Single replacements in a minibinder against Dictyostelium rpabc3

The target is rpabc3 from Dictyostelium discoideum, a subunit shared by DNA-directed RNA polymerases I, II and III. The site is made mostly of strands and loops, with aromatic and aliphatic side chains set among charged ones.

Target sequence: MTSILFEDTFEVKEIDPDGKKFDRVSRFVCYSENYEMDLQIDIATHIYPLGHERFKMVLASSLNLDGSSDNSGSYDTNKPSLADKYDYVMYGKIFKYQKENSSSKVSVFASFGGLLVLLQGDPRYLPGIELDARIYLLIKKA

Starting binder, 79 residues: SKAFDAKYLKKRVYAFMSREEAVELFRLLMKQAGISEEEINEKIEKLKNASEEEYEDVLEEIAELIVENDDADVRAKGQ

Computed backbone of the complex, before any changes:
């Protein structure tokens, strides 16, 4: 599907590395199973509890199942969508795309209403990921 | 209710971004929170011109403003 830009299964390596200071958000440090991605992700754990477990993460440009574009930045829960297959959905924007100094890897930074995500890895596995792109991030337990 | 805390937002921005990138992110987030363009420009100018000693405090000031006004667009099923 052309709307799915990236997907992999992640293993949680560390939760709240600076200590648990907030009840509503935790930071998860994760590593992917297939594409050797490093992920740091803020998750609203007060609505989606998550522990040291595996999860599937998808980055998509649209929630439409036929791969068509979505221009609104919101989704209509009254029709079938990609979100129906997942337990946790965030909508946001890629605000920084950075090449690592001494490697071919890139760092992709996104914000989902202030929840921050850093995904690092080989850009060959991140086609369609662009600076200023609006993006959906979807999670389900693996 | 609130999806995140201002201290989390400030900490992540401080750890991962240059000042120029923080300016761009915070401009975006303040606009999304419905903060007036005049106040956005004022806060951004303050952030751009902050001394090294002031920088982290100004980040926190703006993060608090954002969190106070923001409704994060985050959804979960099966609580």
């Amino acid at each position: 599907m052309t709307s799915i830009l990236f997907e992999d299964t992640f293993e949680v390596k560390e939760i709240d590395p600076d200590g648990k200071k907030f009840d509503r958000v935790s930071r998860f440090v994760c590593y992917s199973e297939n594409y050797e991605m490093d992920l740091q992700i803020d998750i609203a754990t007060h609505i989606y509890p998550l522990g040291h477990e595996r999860f599937k993460m998808v980055l998509a440009s649209s929630l439409n199942l036929d791969g068509s574009s979505d221009n609104s930045g919101s989704y209509d829960t009254n029709k079938p969508s990609l979100a129906d297959k997942y337990d946790y959905v965030m909508y946001g924007k890629i605000f920084k795309y950075q090449k690592e100094n001494s490697s071919s890897k890139v760092s992709v930074f996104a914000s989902f209403g202030g929840l921050l995500v850093l995904l690092q890895g080989d850009p060959r596995y991140l086609p369609g990921i662009e600076l200023d792109a609006r993006i959906y991030l979807l999670i389900k337990k693996a | 209710s609130k999806a995140f805390d201002a201290k989390y937002l400030k900490k992540r921005v401080y750890a991962f971004m240059s000042r120029e990138e923080a300016v761009e992110l915070f401009r975006l987030l303040m606009k999304q929170a419905g903060i007036s363009e005049e106040e956005i420009n004022e806060k951004i100018e303050k952030l751009k011109n902050a001394s090294e000693e002031e920088y982290e405090d100004v980040l926190e000031e703006i993060a608090e403003l954002i969190v106070e006004n923001d409704d994060a667009d985050v959804r979960a099923k099966g609580q």

All structures and binding outcomes here are computed, and none is measured. In the starting model, the binder's first helix lies against target Phe22 and the Gly113 to Leu116 stretch, its second helix meets target Lys93, Phe95 and Lys96, and a short strand near its C-terminus pairs with the target strand around Val89. Each round makes one replacement in the current lead, the best design so far.

Round 1. With Q32A introduced, the predicted affinity of the binder for the target rises sharply. Gln32, in the binder's second helix, has no steady target contact, whereas Ala32 rests on target Phe95 and hydrogen-bonds through its backbone to target Lys93. The pose shifts too, moving binder Phe4 from target Gly113, Gly114 and Leu115 onto Arg24 and Val25. The small side chain probably lets the helix settle closer. Q32A is carried forward.

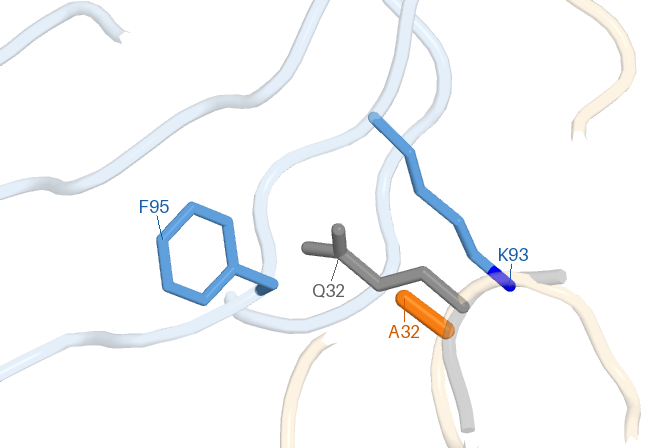
Q32A beside target Lys93 and Phe95, with the old binder laid onto the new pose, the old side chain gray, the new one orange and target residues blue. The close-ups each come from a single predicted structure, whose polar contacts are dashed; the text counts only contacts that most of the models share.

Round 2. Here F4I is examined, and predicted binding is essentially unaffected. In the binder's first helix, Phe4 lies against target Arg24, Val25 and His46, while Ile4 touches Gly113 instead. The salt bridge from binder Asp70 to target Arg134 also goes. The position appears able to accommodate either hydrophobic shape. The current lead keeps Phe4.

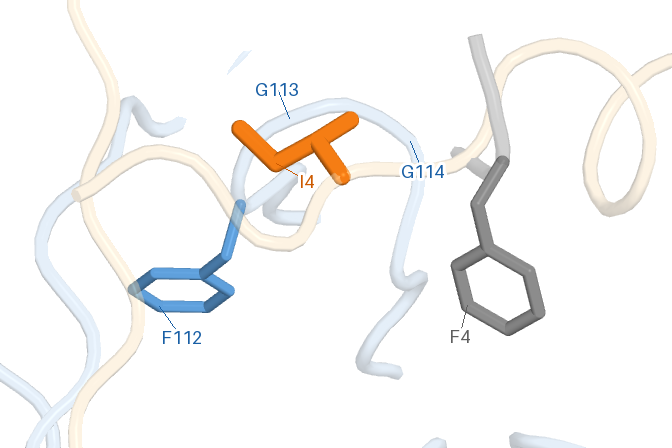
F4I near target Phe112, Gly113 and Gly114, with the old binder laid onto the new pose.

Round 3. Modelled affinity following V74M, with the current lead as reference, decreases steeply. Val74, on the binder's strand, fits against target Tyr88, Met90 and Leu115. Methionine reaches target Ala44 and Ile47 but leaves Tyr88, and binder Phe4 slips off target Arg24 and Val25. A long, flexible side chain may disturb the seating of the strand despite being hydrophobic. Val74 stays.

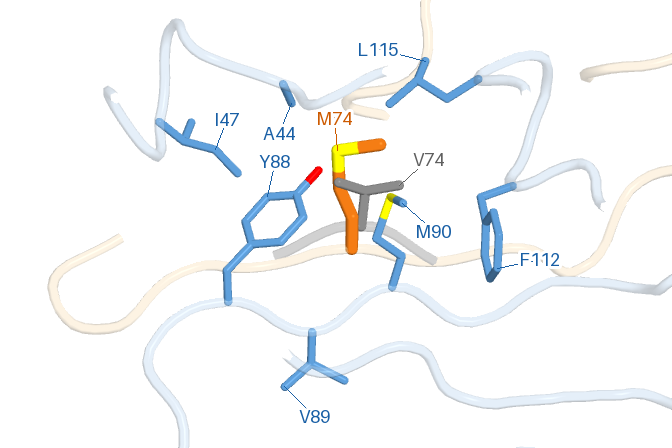
V74M among target Ala44, Ile47, Tyr88, Met90 and Leu115.

Round 4. Benchmarked against the current lead, the D71Y variant ranks about equally for predicted binding. Binder loop residue Asp71 hydrogen-bonds through its backbone to target Arg134, while tyrosine only grazes that residue and target Tyr91. Binder Asp70 loses its salt bridge to Arg134, and binder Asp5 gains one to target Arg24, so the changes may offset each other. The replacement is not kept.

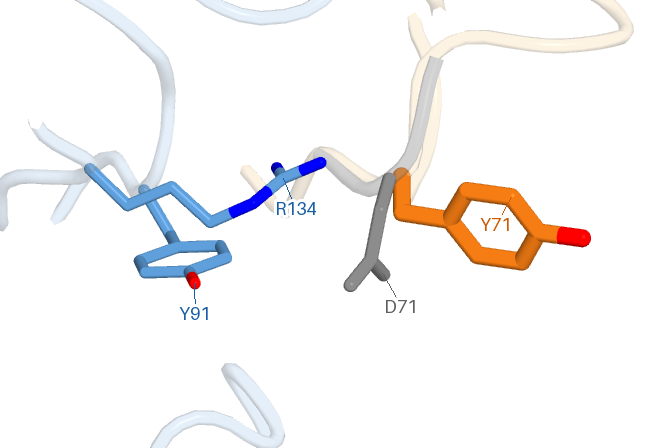
D71Y beside target Tyr91 and Arg134.

Round 5. Variant V74I on the binder; computed affinity roughly matches the current lead. Isoleucine retains valine's contacts with target Tyr88, Met90 and Leu115. Both side chains branch at the beta carbon, a shape that suits strands, which may be why isoleucine is tolerated where methionine is not. The current lead is unchanged.

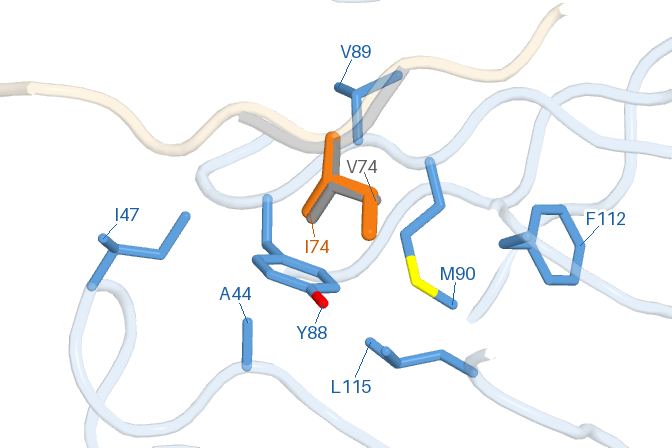
V74I among target Ile47, Tyr88, Met90 and Leu115.

Round 6. Checked in silico, R12E looks like a major downgrade in predicted binding. Arg12, in the binder's first helix, forms a salt bridge with target Asp18 and lies along target Phe22 and Arg27, despite the latter's like charge. The glutamate variant cannot be placed reliably, so its contacts are unknown. Charge reversal plausibly turns attraction to Asp18 into repulsion. Arg12 stays.

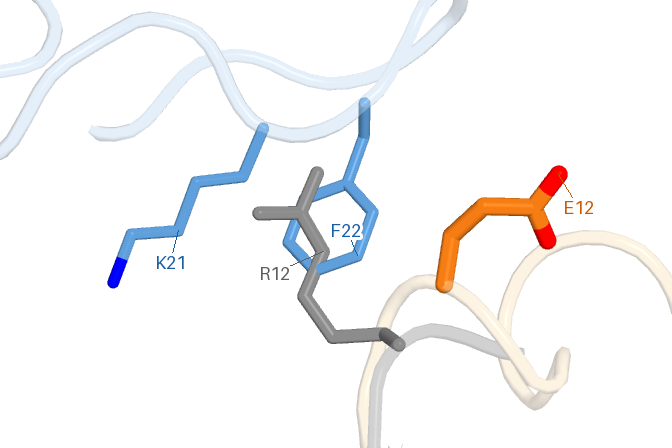
R12E near target Lys21 and Phe22, with the old binder laid onto the new pose.

Round 7. With L28E introduced, predicted affinity falls. Leu28, in the binder's second helix, covers target Phe95 and Lys96, while glutamate retains only Phe95 and forms no salt bridge with the lysine. An aromatic ring and the hydrocarbon stem of a lysine probably suit a nonpolar neighbour better than a carboxylate that must shed water. Leu28 is retained.

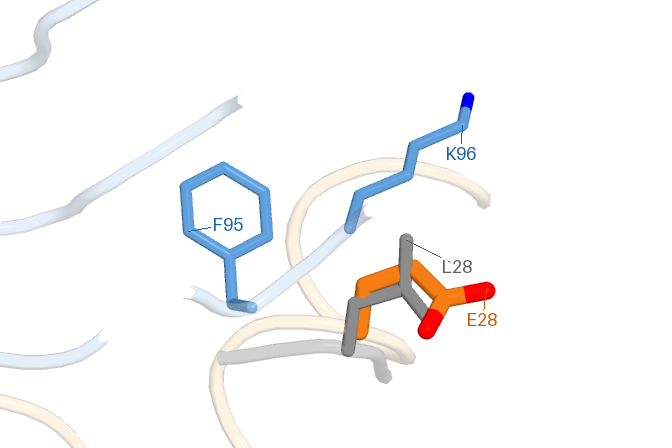
L28E beside target Phe95 and Lys96.

Round 8. Here R75N is examined, and modelled binding is greatly diminished. At this binder strand position, both residues make the same main-chain hydrogen bond with target Val89, so local contacts do not explain the drop. Further away, binder Arg12 loses its salt bridge to target Asp18, and binder Tyr8 leaves target Asp42. Asparagine's low preference for strands may contribute. Arg75 stays.

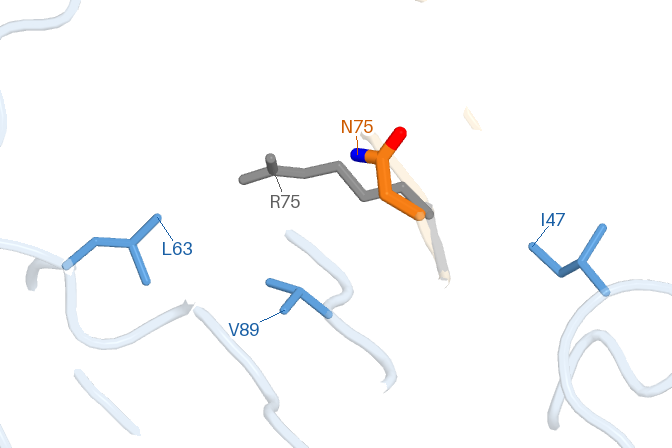
R75N near target Ile47, Leu63 and Val89.

Round 9. Predicted affinity following V74L, relative to the current lead, decreases sharply. Leucine keeps target Tyr88 and Met90 but trades Leu115 for Ile47. As with methionine, binder Phe4 moves off target Arg24 and Val25. Since leucine and isoleucine are the same size, the likely requirement at binder position 74 is beta branching. The replacement is dropped.

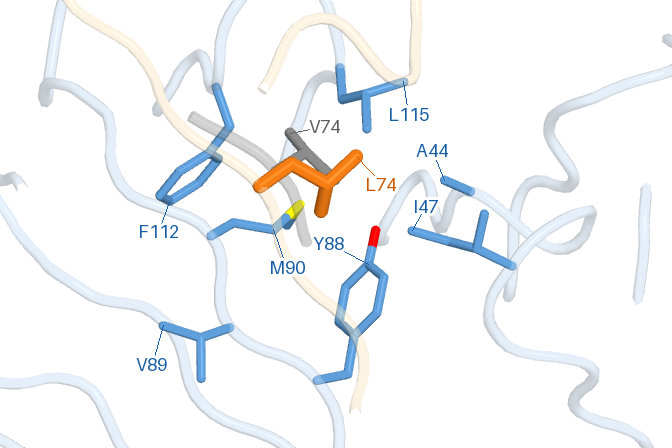
V74L among target Ile47, Tyr88, Met90 and Leu115.

Round 10. Benchmarked against the current lead, the D71G variant ranks higher for predicted binding. Like tyrosine, glycine gives up the backbone hydrogen bond to target Arg134 and scarcely meets it or target Tyr91, and binder Asp70 again loses its salt bridge. Binder Leu9 gains contact with target Gly114. The local contacts offer no clear reason, but glycine may allow a loop geometry ahead of the strand that aspartate and tyrosine resist. D71G is carried forward, making the current lead Q32A+D71G.

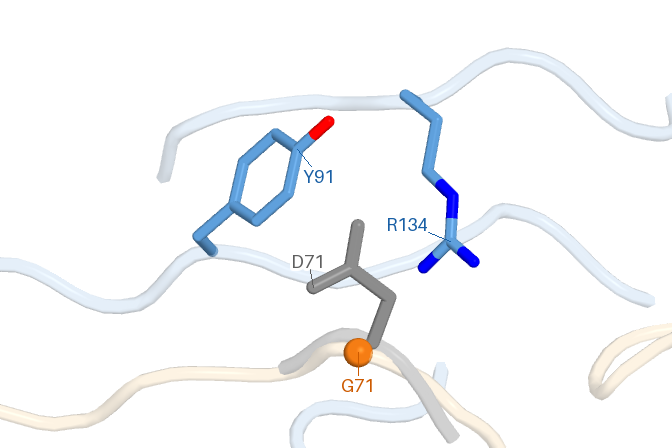
D71G beside target Tyr91 and Arg134.

Round 11. Variant R75Y on the binder; expected affinity is about level with the current lead. Tyrosine preserves the main-chain bond to target Val89 and also leans against that residue. Binder Gln79 moves from target Ile47 to target Tyr75 and Ala83. Tyrosine generally sits well in strands, which could explain why it is tolerated. The current lead keeps Arg75.

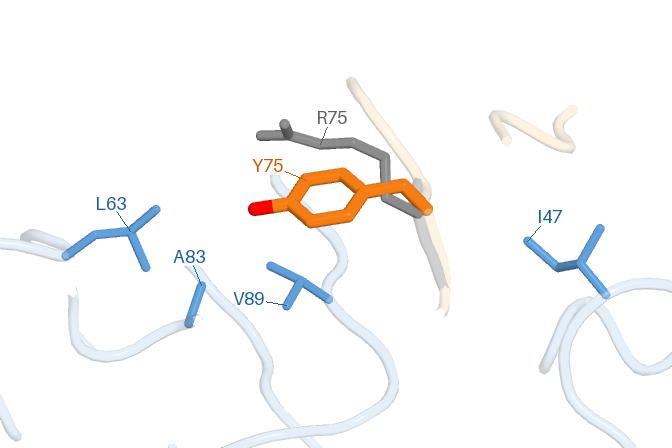
R75Y near target Ile47, Leu63, Ala83 and Val89.

Round 12. Checked in silico, F16R looks like a large step down in predicted binding. Phe16, in the binder's first helix, rests on target Asp18, Lys20 and Phe22. Arginine hydrogen-bonds to the backbone of target Pro17 and Lys20 and forms a salt bridge with Asp18, but it leaves Phe22 and comes near the like charge of target Arg27. Binder Arg12 meanwhile switches its salt bridge from Asp18 to target Asp42. The new polar bonds apparently cannot repay the lost aromatic packing and the crowding of positive charges. Phe16 stays.

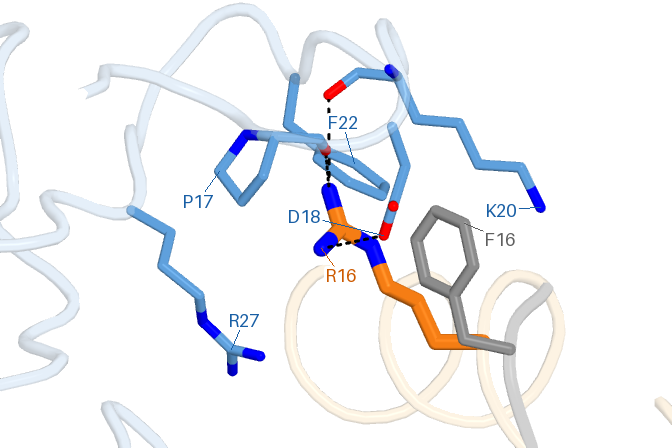
F16R among target Pro17, Asp18, Lys20, Phe22 and Arg27.

Round 13. With R75L introduced, computed affinity falls steeply. The main-chain bond to target Val89 survives again. Elsewhere, binder Val74 leaves target Leu115, binder Lys11 leaves target Phe22, and binder Glu24 loses its salt bridge to target Lys96, although binder Lys77 gains one to target Asp84. These changes suggest altered seating, but the contacts at position 75 do not show why arginine and tyrosine outperform leucine and asparagine. The replacement is not kept.

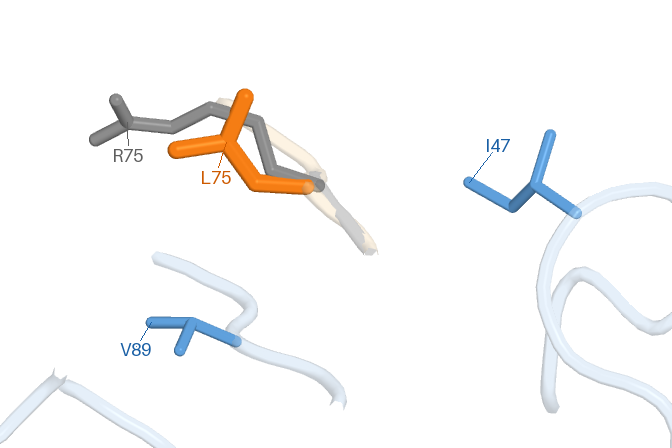
R75L near target Ile47 and Val89.

Round 14. Here R12W is examined, and predicted binding is much diminished. Tryptophan still lies against target Phe22 and Arg27, but it cannot make arginine's salt bridge to target Asp18. Together with R12E, this suggests that the position needs positive charge as well as packing, although the bulk of the ring may also matter. Binder Arg12 is retained.

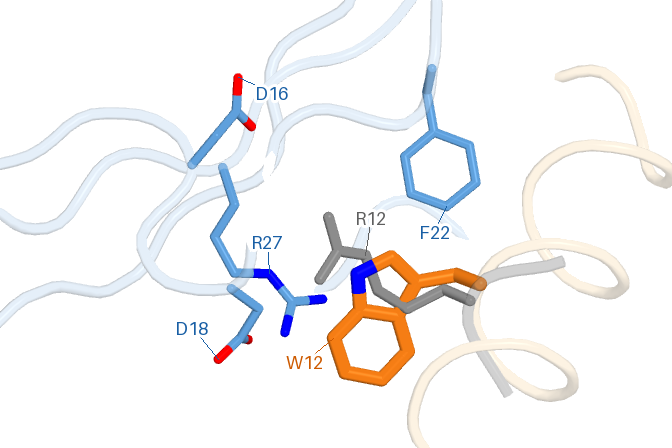
R12W among target Asp16, Asp18, Phe22 and Arg27.

Round 15. Modelled affinity following D5R, with the current lead as reference, increases slightly. Asp5, in the binder's first helix, only brushes target Gly113. Arginine hydrogen-bonds to that residue's backbone and lies against both it and target Leu115, probably helped by its longer reach and its hydrogen-bond donors. Binder Phe4 gains target Val25, Ala44 and His46, while the salt bridge from binder Glu24 to target Lys96 is lost. D5R is carried forward.

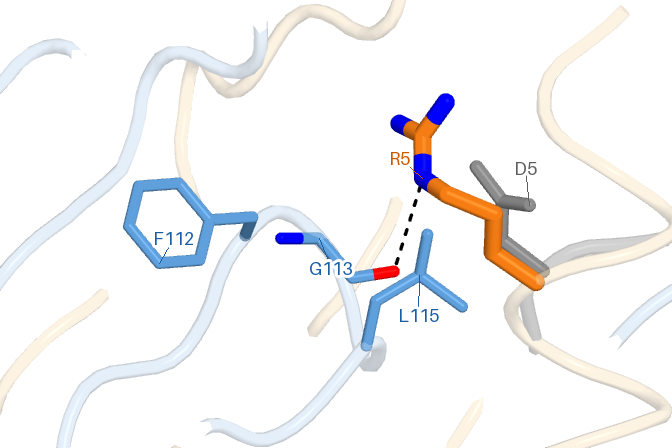
D5R beside target Phe112, Gly113 and Leu115.

The best design overall is D5R+Q32A+D71G. It ranks far above the start for predicted binding, and its interface is modelled with confidence.

Final sequence: SKAFRAKYLKKRVYAFMSREEAVELFRLLMKAAGISEEEINEKIEKLKNASEEEYEDVLEEIAELIVENDGADVRAKGQ

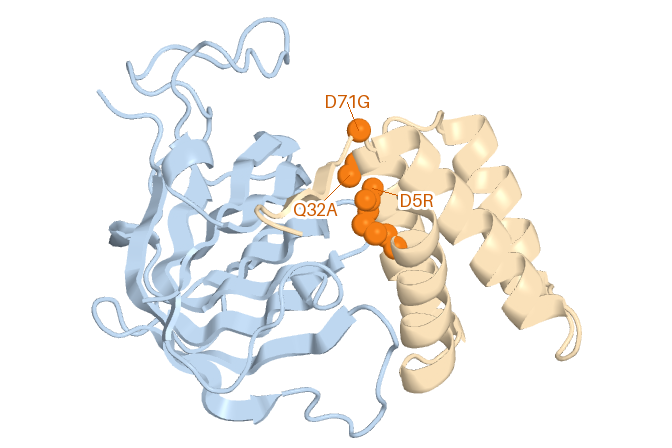
The whole final complex, with the target pale blue, the binder pale orange and the side chains changed by D5R+Q32A+D71G as orange spheres.

On the binder's first helix, the predictions favor arginine at 12 to pair with target Asp18 and phenylalanine at 16 to cover target Phe22. Arginine at 5, reaching the target Gly113 backbone, adds a little, and position 4 accepts phenylalanine or isoleucine. Binder Tyr8 contacts target Phe22, Val25, Asp42 and Leu115, but is untested. On the second helix, they favor a nonpolar face against target Phe95, with leucine at 28 and a small alanine at 32, the source of the largest predicted gain.

Toward the binder's C-terminus, the predictions favor glycine at 71, leading into a strand whose backbone pairs with target Val89 and Tyr91. That strand does best with beta-branched valine or isoleucine at 74 and arginine or tyrosine at 75. They argue against glutamate or tryptophan at 12, arginine at 16, glutamate at 28, methionine or leucine at 74, and asparagine or leucine at 75, even where such a replacement brings new contacts.